The starting design was an antibody Fv that lay across the strands of its target, a DUF3019 domain-containing protein from Pseudoalteromonas, with the heavy chain forming most of the interface. All structures and binding effects described here were computed, and none was tested experimentally.

Target sequence: MCFRLALALIGTTVFPSASLAQQTTPPTHALLATPNTCVALRQGRTCYSDIELQWQVANDAAYCIREQTKQQPLHCWQGQRQGYIIVDFASPKAVRFELFPRASGETIADTEVRVQWVYTNGQKKRRWRLF

Starting design: VH: QVQLVQSGAEVKKPGSSVKVSCKASGGSFEKRYMSWVRQAPGQGLEWMGRILPSLGLANYAQKFQGRVTITADKSTSTAYMELSSLRSEDTAVYYCARLKLRVDSGGSYYYMGVWGQGTAVTVSS VL: DIQMTQSPSSLSASVGDRVTITCRASQSIDNDLSWYQQKPGKAPKLLIYAASTLQSGVPSRFSGSGSGTDFTLTITSLQPEDFATYYCQQYYNISYTFGQGTKVEIK

Residues are numbered sequentially along each chain, with H: and L: marking the binder's heavy and light chains and target residues left unprefixed. In CDR-H3, H:Leu101 and H:Val103 formed backbone hydrogen bonds with the strand carrying Asp88 and Ala90. In CDR-H1, H:Lys31 formed a salt bridge with Glu52, as H:Arg32 did with Asp50 and Asp88. CDR-H2 rested against Trp55 and Tyr84, while L:Asp32 and L:Tyr92 met Lys70 and Gln72. This design served as the first lead.

## Variant 1

Mutating H:Lys31 to Leu and H:Gly107 to Trp made predicted binding much weaker. The variant could not be placed reliably on the target. Leucine cannot replace the salt bridge to Glu52, and tryptophan may have crowded the loop where the glycine backbone bonded to Glu67, but either mutation could have been responsible.

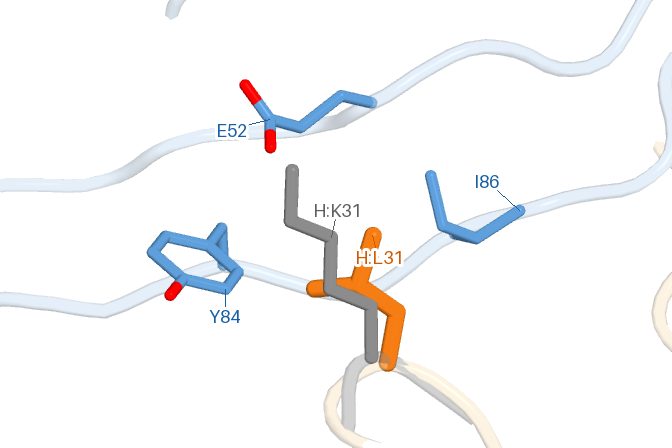
H:Lys31 to Leu, overlaid on the earlier pose, with the old side chain in gray, the new in orange and target residues Glu52, Tyr84 and Ile86 in blue. The close-ups each come from a single predicted structure, whose polar contacts are dashed; the description keeps to bonds found in a majority of the models.

## Variant 2

Together, H:Leu101 to Ile and H:Arg102 to Tyr left predicted binding essentially unchanged. Isoleucine kept the contact with Val87 and the backbone bond to Asp88, trading Leu74 for Ile85, which H:Leu52 now also touched. Tyrosine stayed against Ala90 but left Asp88. These gains and losses may have balanced, and neither mutation was kept.

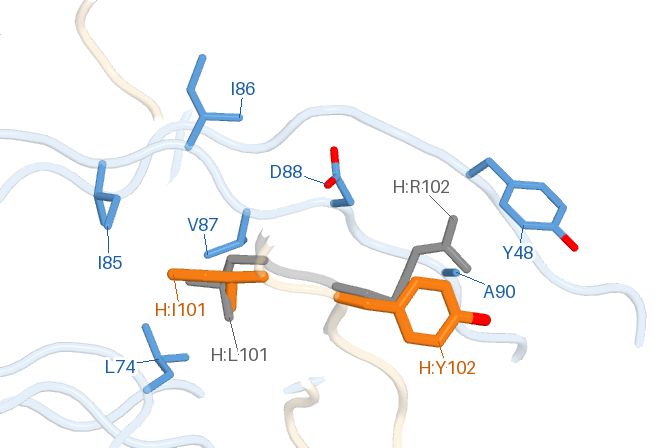
H:Leu101 to Ile and H:Arg102 to Tyr, with Leu74, Ile85, Val87, Asp88 and Ala90.

## Variant 3

Changing H:Tyr109 to Lys weakened predicted binding. The tyrosine had only grazed Lys70, the new lysine found no stable partner, and H:Lys100 lost contact with Asp88. The ring may have supported the shape of CDR-H3, or an added positive charge may have been unwelcome near Lys70.

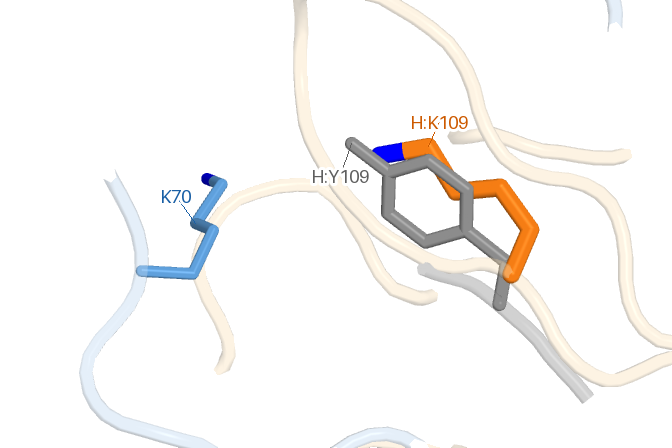
H:Tyr109 to Lys, shown with Lys70.

## Variant 4

With H:Arg102 to Phe and H:Gly107 to Tyr, predicted binding was far weaker. The original residues had met Asp88, Ala90 and Glu67, but the new complex was too uncertain to interpret. As in variant 1, an aromatic residue replaced H:Gly107, suggesting a need for glycine's small size or flexibility, although this position was never mutated alone.

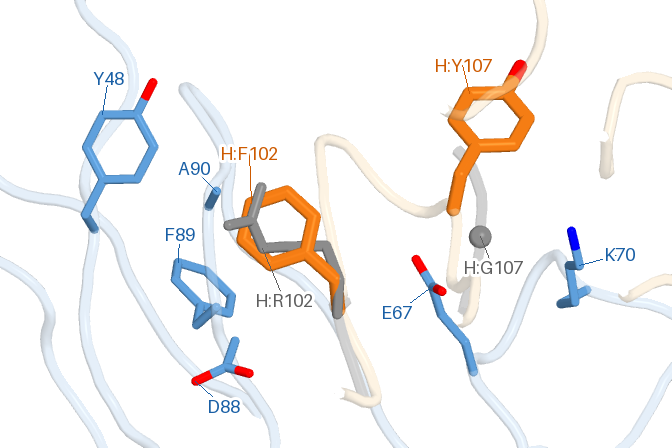
H:Arg102 to Phe and H:Gly107 to Tyr, with Glu67, Lys70, Asp88 and Ala90.

## Variant 5

The combination of H:Lys31 to Val and H:Tyr33 to Thr sharply weakened predicted binding. No dependable binding arrangement emerged. Valine lacks the charge that paired with Glu52, and threonine was probably too short to reproduce tyrosine's hydrogen bond to His75 and packing against Ile85. Their separate costs remained unknown.

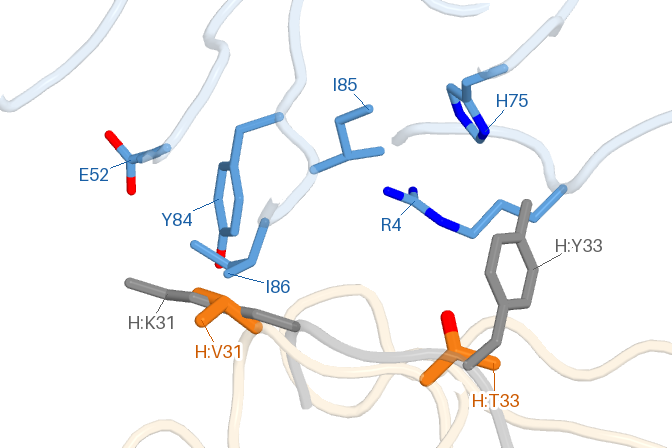
H:Lys31 to Val and H:Tyr33 to Thr, with Glu52, His75, Tyr84, Ile85 and Ile86.

## Variant 6

The single mutation H:Lys100 to Arg gave stronger predicted binding. Where lysine had merely rested against Asp88, arginine formed a salt bridge, and H:Tyr111 gained a hydrogen bond to the same aspartate. Since the charge was unchanged, the benefit probably came from the reach and geometry of the guanidinium group. This variant replaced the starting design as the current lead.

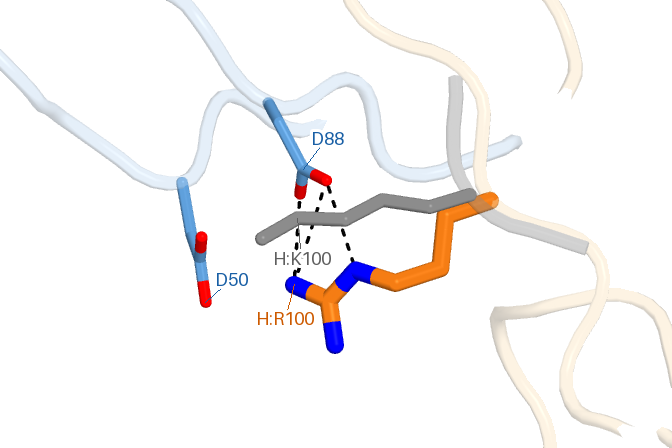
H:Lys100 to Arg, shown with Asp50 and Asp88.

## Variant 7

When H:Arg102 to Tyr was paired with L:Asp30 to Leu, predicted binding became much weaker. Tyrosine preserved the packing against Asp88 and Ala90, and neither residue at L:30 engaged the target steadily. Elsewhere, H:Tyr110 gained a hydrogen bond to the Pro73 backbone and H:Arg100 added packing against Asp88, but the bonds from H:Tyr111 to Asp88 and H:Ser108 to Glu67 disappeared. The damage may therefore have been indirect, and could not be assigned to either mutation.

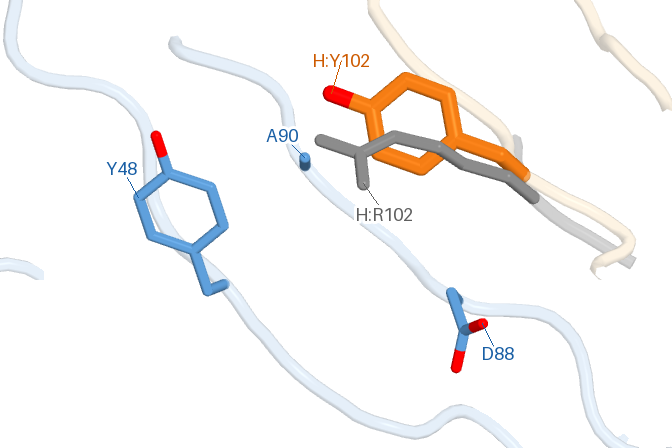
H:Arg102 to Tyr, shown with Tyr48, Asp88 and Ala90.

## Variant 8

Introducing H:Leu55 to Phe with H:Asp104 to Tyr made little difference to predicted binding. Phenylalanine retained leucine's contact with the target's Trp55 and spread onto Gln80, Gln82, Gly83 and Tyr84. Tyrosine, like the aspartate before it, only brushed the surface, while the H:Gly106 backbone gained a bond to Glu67. The broader contact brought no evident advantage, and the current lead stood.

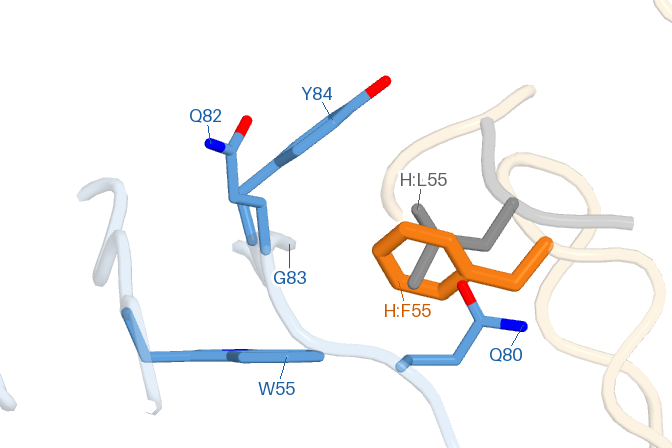
H:Leu55 to Phe, with Trp55, Gln80, Gln82, Gly83 and Tyr84.

## Variant 9

On its own, H:Leu55 to Phe led to weaker predicted binding. The ring reached Gln80, Gly83 and Tyr84 but gave up leucine's contact with Trp55, possibly a poor exchange for that hydrophobic packing. The comparison suggested that H:Tyr104 had offset this cost in variant 8.

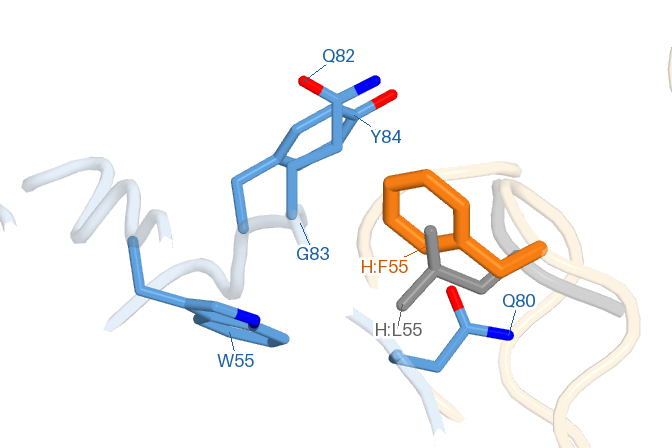
H:Leu55 to Phe alone, with Trp55, Gln80, Gln82, Gly83 and Tyr84.

## Variant 10

Mutating H:Leu52 to Phe and H:Leu55 to Asp strengthened predicted binding. H:Leu52 had scarcely reached Tyr84, whereas phenylalanine packed against His75 and Ile85. Aspartate contacted Gln80 instead of Trp55, and H:Val103 gained contact with Val95. The ring plausibly filled unused space while the aspartate suited a polar neighbor, though their contributions were not separated. Both mutations entered the current lead alongside H:Arg100.

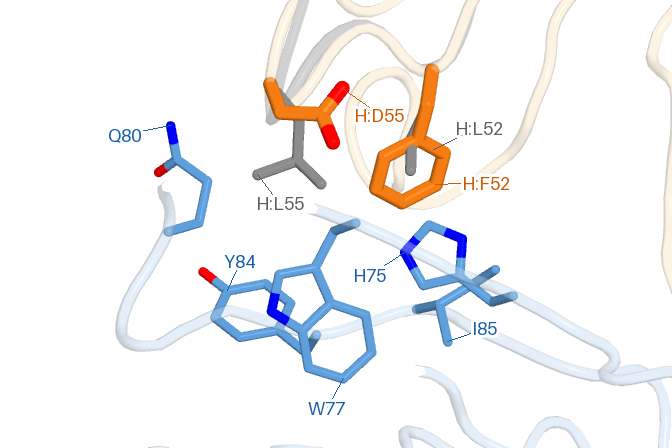
H:Leu52 to Phe and H:Leu55 to Asp, with the old binder overlaid on the new pose beside His75, Trp77, Gln80, Tyr84 and Ile85.

## Variant 11

After the mutation of H:Met112 to Leu, predicted binding stayed about level. Neither side chain made lasting contact with the target, so this conservative hydrophobic exchange probably had little to alter. H:Asp104 gained contact with Ser91 without apparent benefit, and the mutation was not carried forward.

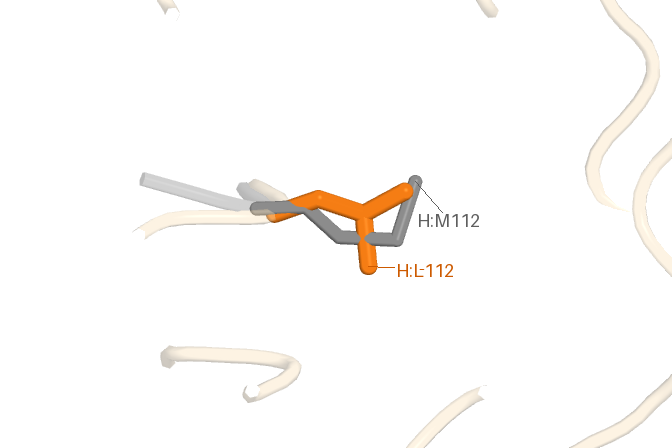
H:Met112 to Leu, with no target residue near enough to draw.

## Variant 12

A variant carrying H:Ser28 to Thr and H:Leu101 to Asn roughly matched the current lead in predicted binding. Threonine settled against Ile86, which serine had only skimmed. Asparagine kept Val87 and the backbone bond to Asp88 but lost Leu74, against which H:Tyr110 now packed. The backbone bonds from H:Gly107 and H:Ser108 to Glu67 also disappeared. The added packing may have compensated for these losses, but neither mutation was retained.

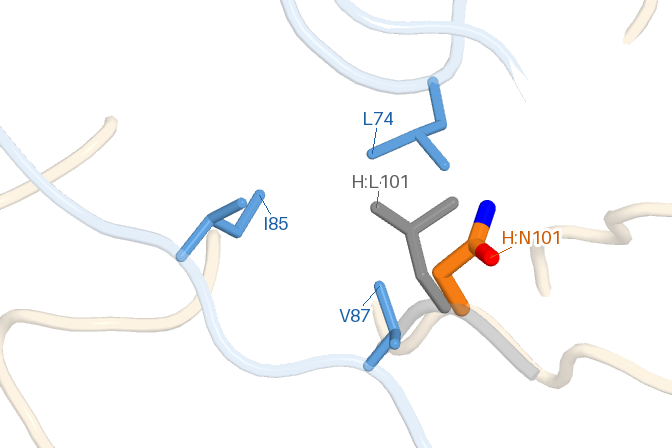
H:Leu101 to Asn, shown with Leu74, Ile85 and Val87.

## Variant 13

H:Leu101 to Lys produced far weaker predicted binding. Lysine kept Leu74 and the backbone bond to Asp88, but lost Val87 and brought its positive charge close to Lys70. Repulsion and poorer hydrophobic packing were the likely causes. The bonds to Glu67 vanished again, although variant 12 had tolerated that loss.

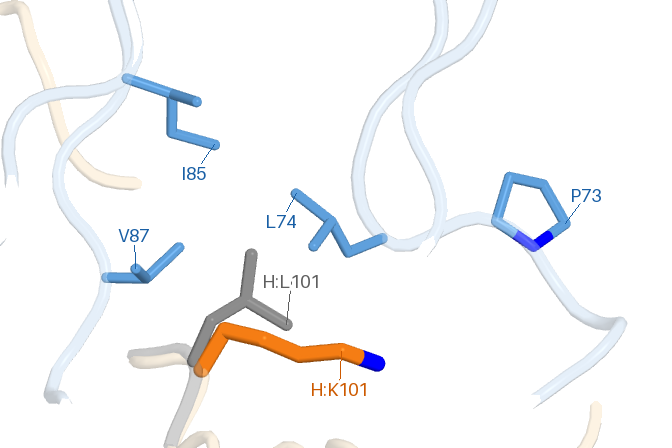
H:Leu101 to Lys, shown with Pro73, Leu74, Ile85 and Val87.

## Variant 14

With H:Leu101 to Ile alone, predicted binding was stronger. Isoleucine preserved leucine's contacts with Leu74, Val87 and the Asp88 backbone, while H:Arg102 lost Ala90 and H:Gly107 and H:Ser108 lost their bonds to Glu67. The contacts thus did not explain the gain, though a β-branched side chain may favor strand pairing. The same mutation had brought no net gain in variant 2, where it accompanied H:Tyr102 in an earlier background. Here it joined the current lead.

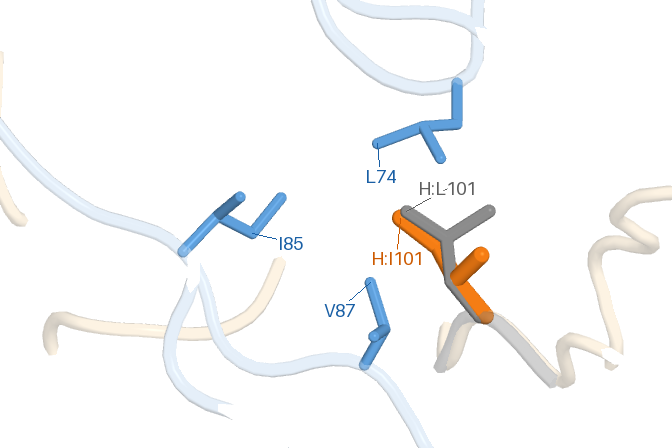
H:Leu101 to Ile, shown with Leu74, Ile85 and Val87.

## Variant 15

Combining H:Val103 to Arg with H:Tyr109 to Glu greatly weakened predicted binding. Arginine kept the backbone pairing and formed a salt bridge with Glu67, but abandoned valine's contacts with Val87 and Phe97. Glutamate lacked even tyrosine's slight contact with Lys70. Although H:Gly106 gained a backbone bond to Lys70, H:Ser108 lost both Lys70 and Leu74, and L:Asp32 lost its salt bridge. These losses apparently outweighed the new polar contacts, with each mutation's share unresolved.

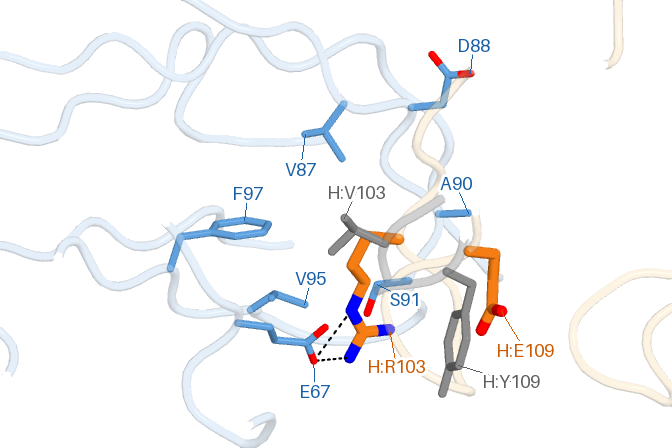
H:Val103 to Arg and H:Tyr109 to Glu, with Glu67, Val87, Ser91, Val95 and Phe97.

## The final design and the target's preferences

Variant 14 was the best design overall, with far stronger predicted binding than the starting design and a confidently modeled interface. It carried H:Leu52 to Phe, H:Leu55 to Asp, H:Lys100 to Arg and H:Leu101 to Ile.

Final design: VH: QVQLVQSGAEVKKPGSSVKVSCKASGGSFEKRYMSWVRQAPGQGLEWMGRIFPSDGLANYAQKFQGRVTITADKSTSTAYMELSSLRSEDTAVYYCARLRIRVDSGGSYYYMGVWGQGTAVTVSS VL: DIQMTQSPSSLSASVGDRVTITCRASQSIDNDLSWYQQKPGKAPKLLIYAASTLQSGVPSRFSGSGSGTDFTLTITSLQPEDFATYYCQQYYNISYTFGQGTKVEIK

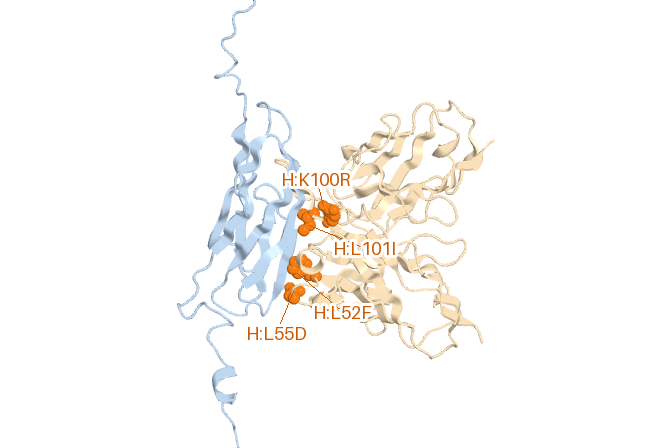
The final complex, with the target in pale blue, the binder in pale orange and the mutated side chains as orange spheres.

The predictions favored a CDR-H3 that paired its backbone with Asp88 and Ala90 and presented β-branched hydrophobic side chains, H:Ile101 against Leu74 and Val87, and H:Val103 against Val87, Val95 and Phe97. The acidic Asp50, Glu52 and Asp88 were best met by basic residues at H:31, H:32 and H:100, with arginine preferred at H:100. Aromatic rings at H:33 and H:52 covered His75 and Ile85, accompanied by H:Asp55 beside Gln80, while the acidic L:Asp32 complemented Lys70.

The models disfavored lysine at H:101 or H:109 and phenylalanine alone at H:55. Less directly, paired mutations argued against bulky replacements for H:Gly107, removing the charge at H:31 and introducing a charge at H:103. A close match of shape and charge appeared to matter more for predicted binding than a broader area of contact.